Biochemist: The target is a DUF7344 domain-containing protein from Halobaculum: MSEDARVSPETYDTWFELLADELRRRLLFELADRSSSGAIVSVPDDIVRPNEDADTLSVHLRHVHLPKLADSNVIDWNRDAGTVSQGLAFDRIRPVIRSVRSIDDIGRPER

The starting nanobody, numbered sequentially, is: QVQLQESGGGLVQAGGSLRLSCTTSGFTSSIRVLSWFRQAPGEEREFVGVISWRRGITYYADSVKGRFTISRDNAKNTFYLQMNSLKTEDTAVYYCAARALDRDEDRFGDYWGQGTQVTVSS

Predicted complex (target, then binder):
């Protein structure tokens, strides 16, 4: 019965799917790193790499990645401001984010 | 007043290939990005891919990655969507869209083509 009071299997599956993409991981790591600034990230500007284009990345984020993260309440997306902050579920997924970051080089987007 | 016109749609068997064209006209020098979207009957419009005007950098939806390629011919003001290994799930109306400067408003806007039908039969 304690298992039912925790994260459901379906929620866990959702979180692993969210973490299966490098760009979503990049944003989530950035959010986790910015706790002192109120955890607000400007997209695409705060996560774009020099070999990427901000305008195309913005389209990709807006249509693919940000909706997925917002629908799971992991982020709070202010579409008009172009900003992202930690959503209501962020603290629940944070241990999974930390574990993924600590155990492999997947969090290095240049690779 | 950028204008977009898709062409090249049609009927193709699963496993086949098709190339769509998006011809741009008007103030095309202001185009920042060109995107492809698709919409199947009864579904919401789905992002397919995007290309930057200057750098040629592309991103694709997961469902088409590895099978579809966006390219451009700036001399002809034309963008292409090369679709390989087509599946019945790729059946949709395909739209090109551009984010470009609105000359009269001095701000960026979104401009859409009218769409071209792609039908993939099994």
């Amino acid at each position: 019965m304690s298992e039912d009071a925790r994260v459901s299997p379906e929620t866990y599956d959702t979180w692993f799917e969210l973490l299966a993409d490098e760009l979503r991981r990049r944003l989530l790591f950035e959010l986790a790193d910015r706790s002192s600034s109120g955890a607000i990230v400007s997209v695409p500007d705060d996560i774009v790499r020099p070999n990427e284009d901000a305008d195309t990345l913005s389209v990709h984020l807006r249509h693919v990645h940000l909706p997925k993260l917002a629908d799971s309440n992991v982020i709070d997306w202010n579409r008009d401001a172009g900003t992202v902050s930690q959503g209501l579920a962020f603290d629940r997924i944070r241990p999974v984010i930390r574990s993924v970051r600590s155990i492999d080089d997947i969090g290095r987007p240049e690779r | 007043q950028v204008q977009l016109q898709e062409s090249g749609g049609g009927l193709v068997q699963a496993g086949g290939s098709l190339r769509l064209s998006c011809t741009t006209s008007g103030f095309t020098s202001s185009i920042r990005v060109l995107s492809w979207f698709r919409q199947a009957p009864g579904e919401e419009r789905e992002f397919v891919g995007v290309i930057s005007w200057r750098r040629g950098i592309t991103y694709y939806a997961d469902s088409v990655k590895g099978r579809f390629t966006i390219s451009r011919d700036n001399a002809k003001n034309t963008f292409y969507l090369q679709m390989n290994s087509l599946k019945t799930e790729d059946t949709a109306v395909y739209y090109c869209a551009a984010r470009a400067l609105d000359r009269d408003e001095d701000r960026f806007g979104d401009y859409w083509g009218q769409g071209t039908q792609v039908t993939v039969s099994s």

Structural biologist: All structures and binding effects here are computed rather than measured.

Biochemist: Would R55K/D102P hurt the binder's grip on the target?

Structural biologist: No, it is predicted to improve it. In CDR2, K55 keeps arginine's hydrogen bond to the backbone of target E52, while position 102 in CDR3 has no stable contact before or after. In the framework, D62 gains a salt bridge to target K68 and F47 leaves target H60. Neither replacement can be credited alone, and both enter the baseline.

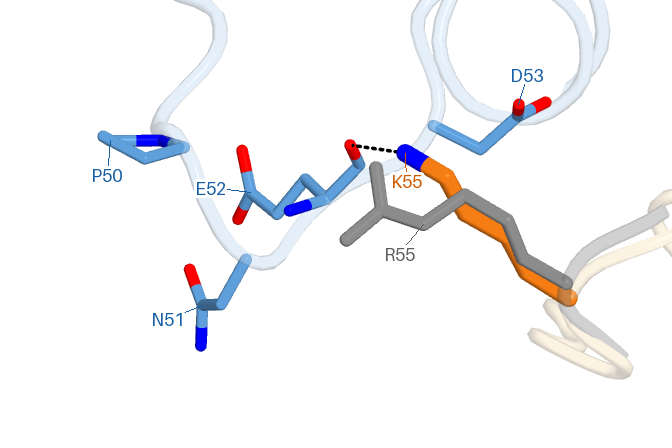
R55K beside target P50, N51, E52 and D53, with the old side chain gray, the new one orange and target residues blue. Dashes in these pictures mark polar contacts in a single prediction; only those that persist from model to model count as bonds in the text.

Biochemist: Imagine that baseline with only F108D added. How would its affinity compare?

Structural biologist: Predicted affinity is higher. The CDR3 phenylalanine has no lasting partner, whereas aspartate hydrogen-bonds to target H63. A small hydrogen-bond acceptor seems to suit this histidine, and F108D is kept.

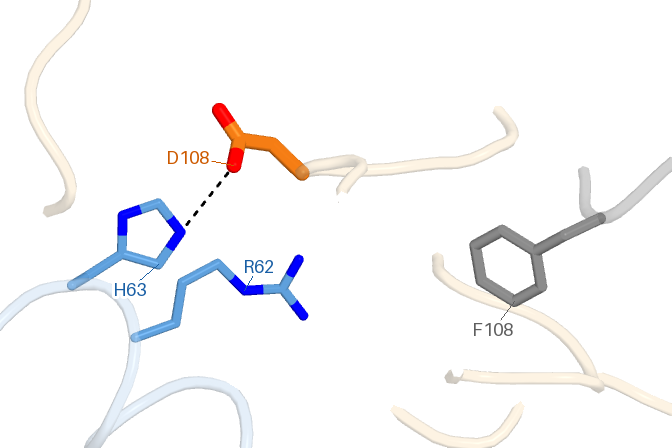
F108D near target R62 and H63, with the old binder laid onto the new pose.

Biochemist: Does V33R/R99M make the binder less sticky?

Structural biologist: Yes, far less in the prediction. V33 in CDR1 normally rests against target D55 and T56, and R99 in CDR3 lies near the like-charged target R62. The mutant cannot be placed reliably. Arginine may crowd the valine's site, though the two effects are not separated.

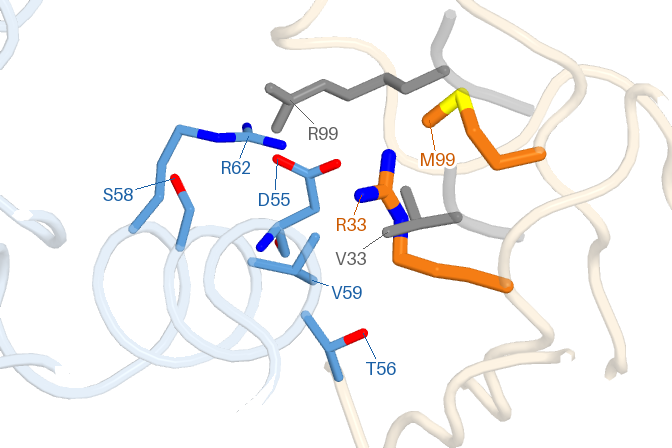
V33R/R99M with target D55, T56, S58, V59 and R62.

Biochemist: Is Y59V/E105Y worse at binding than the baseline?

Structural biologist: Yes, it is modelled as worse. Y59 in CDR2 spans target T56, L57 and H60, but valine reaches only H60, and neighbouring contacts with target E52 and D53 loosen. In CDR3, Y105 gains packing against target R62 and W77, apparently too little to compensate.

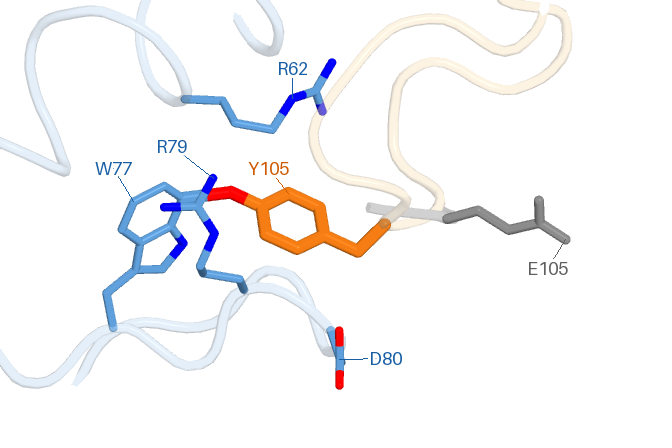
E105Y with target R62, W77, R79 and D80.

Biochemist: Would E105T weaken the grip?

Structural biologist: No, binding is expected to hold steady. The glutamate only grazes target R62, and threonine finds no regular partner, so little seems to be lost. Binder R103 picks up target A54, but the baseline stays unchanged.

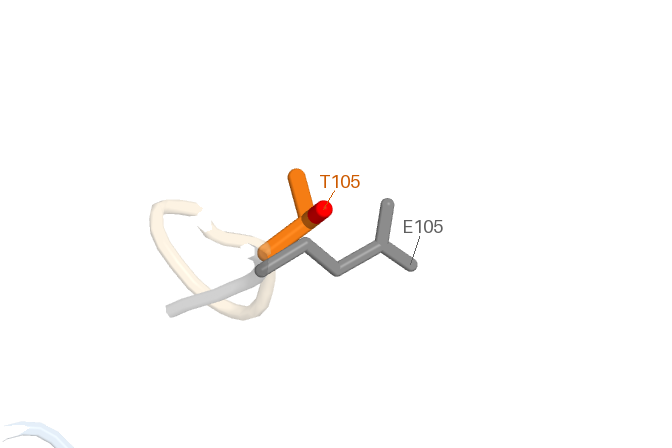
E105T, with no target residue close enough to draw.

Biochemist: Suppose the only difference is I51H. Where does affinity land?

Structural biologist: Far lower, by prediction. I51 in CDR2 merely brushes target T56. Histidine loses that touch, and binder I57 comes off target D53. These small changes hardly explain the drop; perhaps isoleucine supports the loop from within.

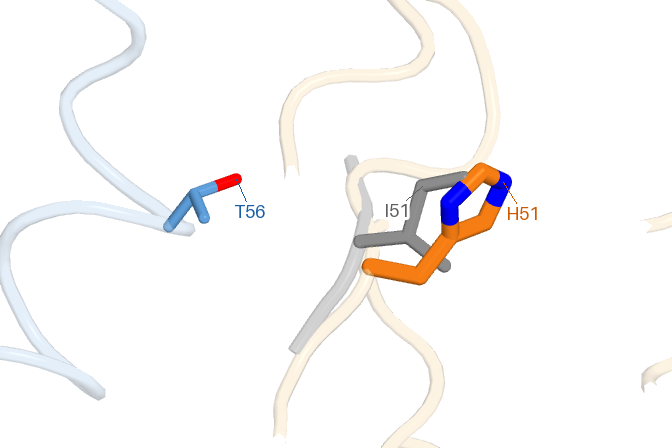
I51H beside target T56.

Biochemist: With R99L/E105T, does the binder lose stickiness?

Structural biologist: No, it is predicted to become stickier. L99 removes a positive charge near target R62, and the T105 backbone now hydrogen-bonds to that arginine. Binder P102 adds backbone hydrogen bonds to target S58 and R62, and binder R103 meets target A54, although binder D106 loses its salt bridge to R62. Since E105T alone changes little, relieving the repulsion probably helps CDR3 settle, possibly with threonine's help. Both replacements carry forward.

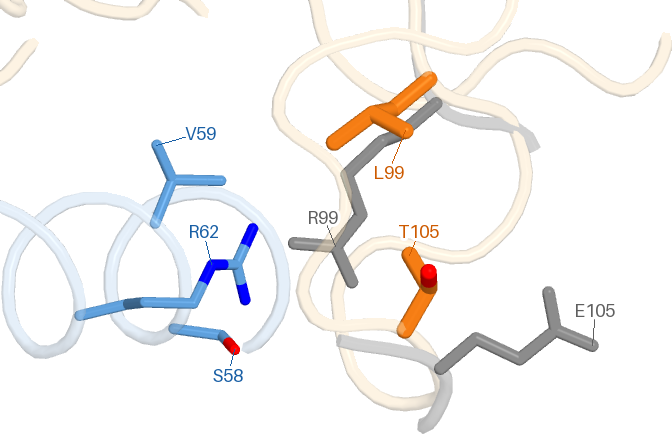
R99L/E105T with target S58, V59 and R62.

Biochemist: Does Y59N bind worse than this new baseline?

Structural biologist: Yes, computed binding is far worse. Tyrosine covers target T56, L57 and H60, whereas the asparagine mutant has no dependable docking position. A short polar side chain probably cannot replace a broad ring lying along the helix.

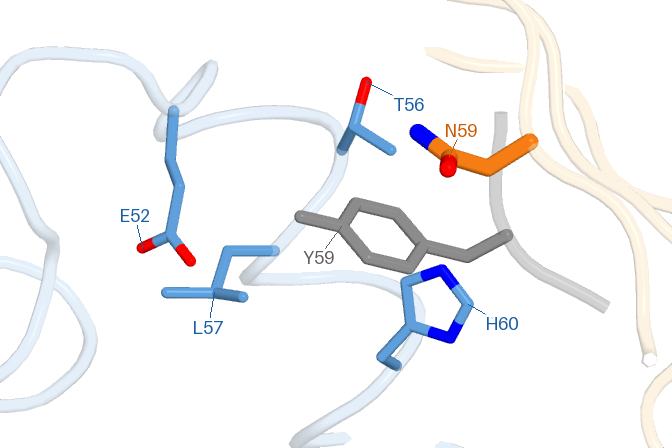
Y59N with target E52, T56, L57 and H60.

Biochemist: Would S52Y hurt the grip?

Structural biologist: Yes, it is predicted to weaken sharply. This CDR2 serine just reaches target D53 and T56, and with tyrosine no convincing complex emerges. There is likely too little room for a ring.

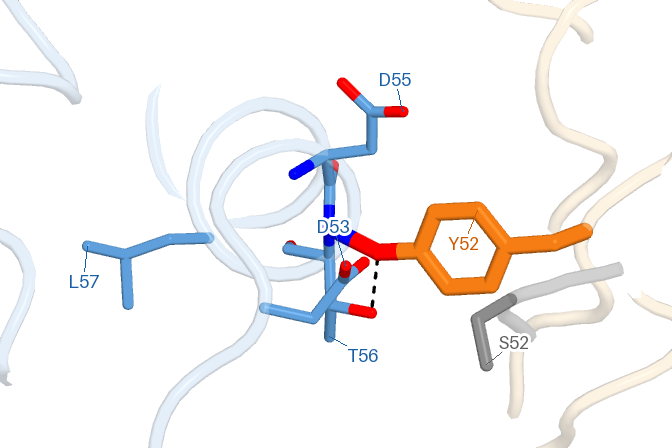
S52Y with target D53, D55, T56 and L57.

Biochemist: Picture the baseline carrying V33Q/P102E. How does its affinity compare?

Structural biologist: It is expected to be much lower, and the binding arrangement becomes uncertain. Binder V33 and P102 both normally lean on target D55. Glutamate could repel that aspartate, and glutamine may fit poorly in place of the compact valine, so either could be responsible.

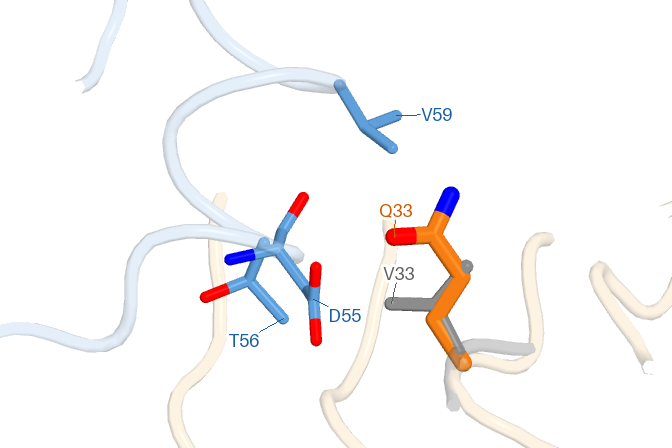
V33Q near target D55, T56 and V59, with the mutant laid onto the earlier design's pose.

Biochemist: Is the V50A/P102Y mutant less sticky?

Structural biologist: Yes, much less as modelled. In CDR2, alanine keeps target T56 but loses target V59, while Y102 retains none of proline's contacts. The binder shifts: its F47 leaves target V59 and H63, and its R32 stops packing against target D55. New contacts, including a salt bridge from framework E44 to target K68, apparently cannot make up for this.

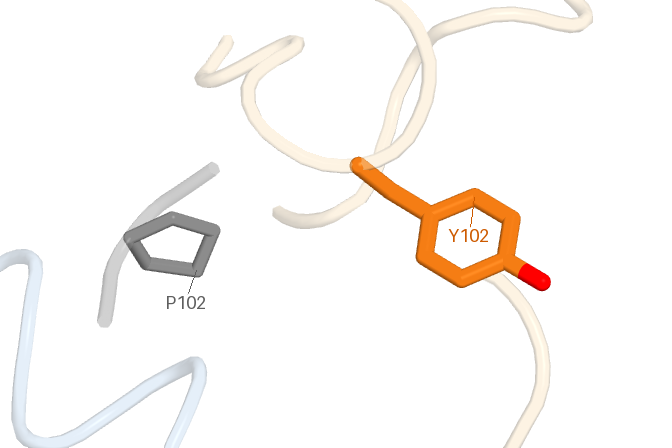
P102Y, with the old binder laid onto the new pose and no target residue close enough to draw.

Biochemist: Is S52G a poorer binder than the baseline?

Structural biologist: No, they are predicted to be comparable. Glycine gives up a faint contact with target D53 and still grazes T56. Together with S52Y, this suggests that small size matters more than the hydroxyl. Serine stays.

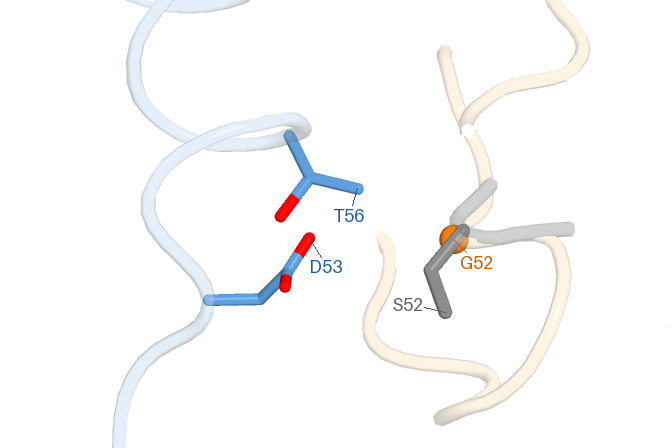
S52G beside target D53 and T56.

Biochemist: Would V33N/Y59T loosen the binder's hold?

Structural biologist: Yes, greatly, according to the prediction, which yields no trustworthy placement. Both original side chains press on target T56 and its neighbours. Polar substitutes probably cover that helix poorly, though I cannot divide the loss between them.

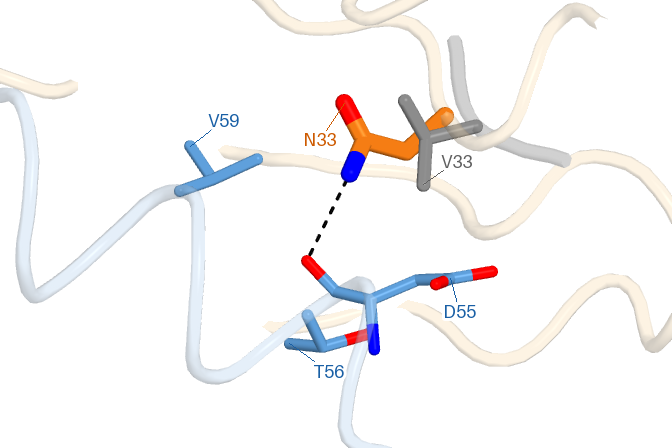
V33N with target D55, T56 and V59.

Biochemist: Imagine changing only P102L. What happens to affinity?

Structural biologist: Computed affinity falls. Leucine loses proline's packing against target D55 and the backbone hydrogen bonds to target S58 and R62. Binder R103 also loses its salt bridge to D55. Proline's rigid ring probably shapes CDR3 in a way that hydrophobicity alone cannot.

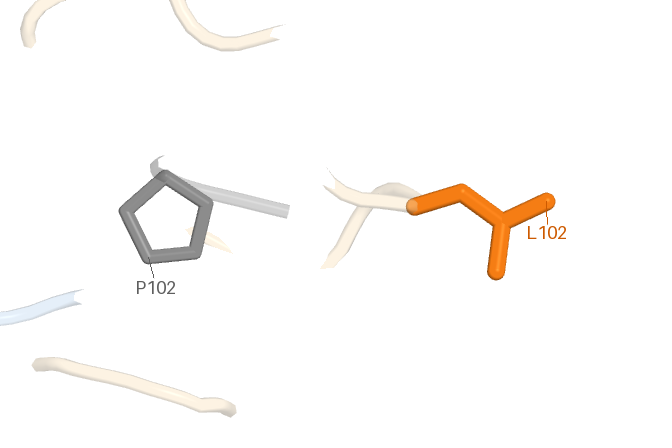
P102L, with the old binder superimposed on the new pose and no target residue near enough to show.

Biochemist: Does P102K/T105R leave the binder less sticky?

Structural biologist: Yes, that is the prediction. Neither new residue engages the target consistently, and binder R103 slips off target P44 and A54. Binder D106 and R107 bond to target R62 instead, which suggests a rearranged, less favorable loop.

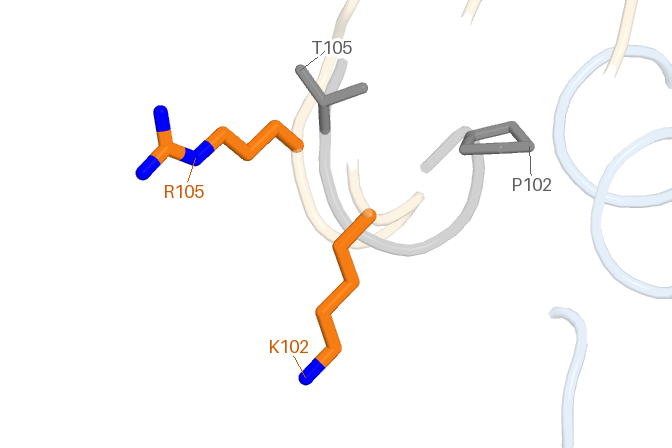
P102K/T105R, with the old binder laid onto the new pose and no target residue within drawing range.

Biochemist: Is D106A worse at binding?

Structural biologist: No, it is modelled as about equal. Alanine removes a negative charge near target D80 and lightly touches target R62, R79 and D80. That repulsion seems to cost little, and the baseline keeps aspartate.

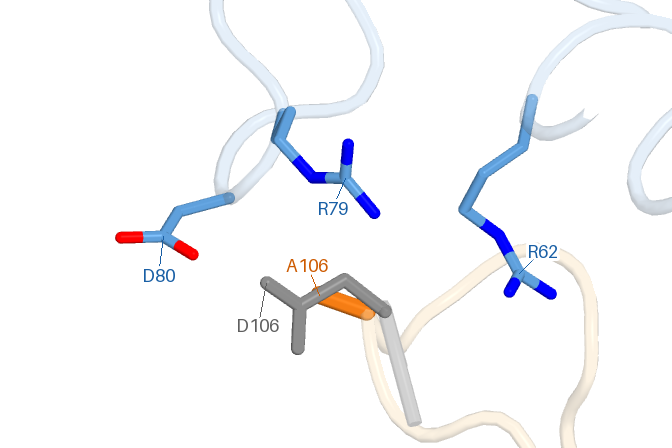
D106A with target R62, R79 and D80.

Biochemist: Would R107D hurt the grip?

Structural biologist: No, predicted binding holds steady. Either residue only skims target R62, which may be why reversing the charge matters so little. Binder R103 gains packing against target D55, but the replacement is not adopted.

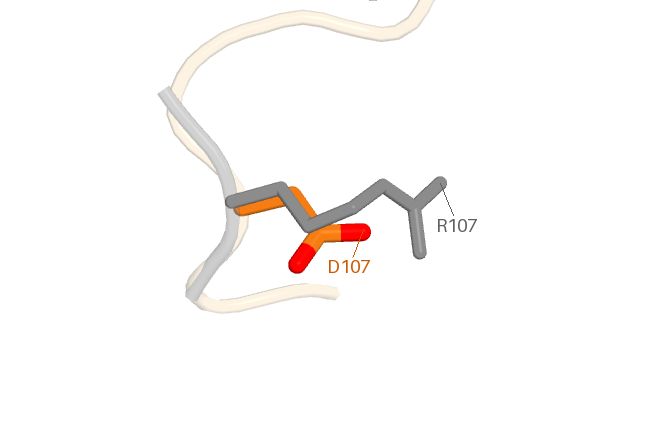
R107D, with no target residue close enough to draw.

Biochemist: Consider the baseline with I51L/R107K. How would its affinity compare?

Structural biologist: It is expected to be far lower. L51 still brushes target T56, and K107 gains a backbone hydrogen bond to target R62, which also forms a salt bridge with binder D108. However, binder K55 loses its salt bridge to target D53, and binder P102 loses target D55 and S58. Given I51H and R107D, I suspect position 51, although this pair does not isolate it.

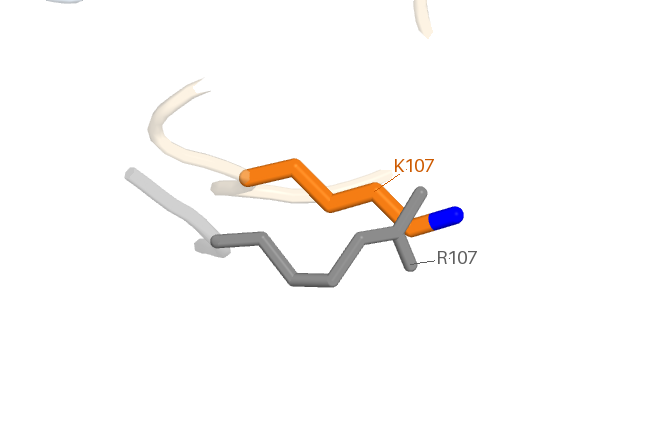
R107K, with no target residue near enough to show.

Biochemist: Which design comes out best overall?

Structural biologist: The one carrying R55K/R99L/D102P/E105T/F108D, with a confidently modelled interface and far better predicted binding than the start: QVQLQESGGGLVQAGGSLRLSCTTSGFTSSIRVLSWFRQAPGEEREFVGVISWRKGITYYADSVKGRFTISRDNAKNTFYLQMNSLKTEDTAVYYCAALALPRDTDRDGDYWGQGTQVTVSS

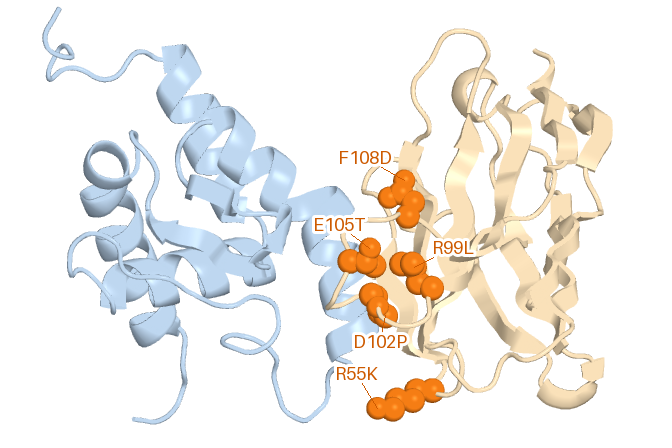
The whole final complex, with the target pale blue, the binder pale orange and side chains that differ from the start as orange spheres.

Biochemist: What does this target want from a binder?

Structural biologist: The predictions favor hydrophobic and aromatic cover along the target helix from D55 to V64, supplied by binder V33, F37, F47, V50 and Y59, with the clearest evidence for Y59. Complementary charges surround it: binder R32, K55 and R103 face the target's acidic D45, D53 and D55 patch, and binder D62 pairs with target K68.

In CDR3, they favor an uncharged leucine at 99 near target R62, proline at 102, backbone hydrogen bonds from 102 and 105, and aspartate at 108 for target H63. Binder positions 106 and 107 look more forgiving. They favor keeping isoleucine at binder position 51, and argue against bulk at 52, short side chains at 59, replacing P102 and, from paired replacements only, polar or charged residues at 33.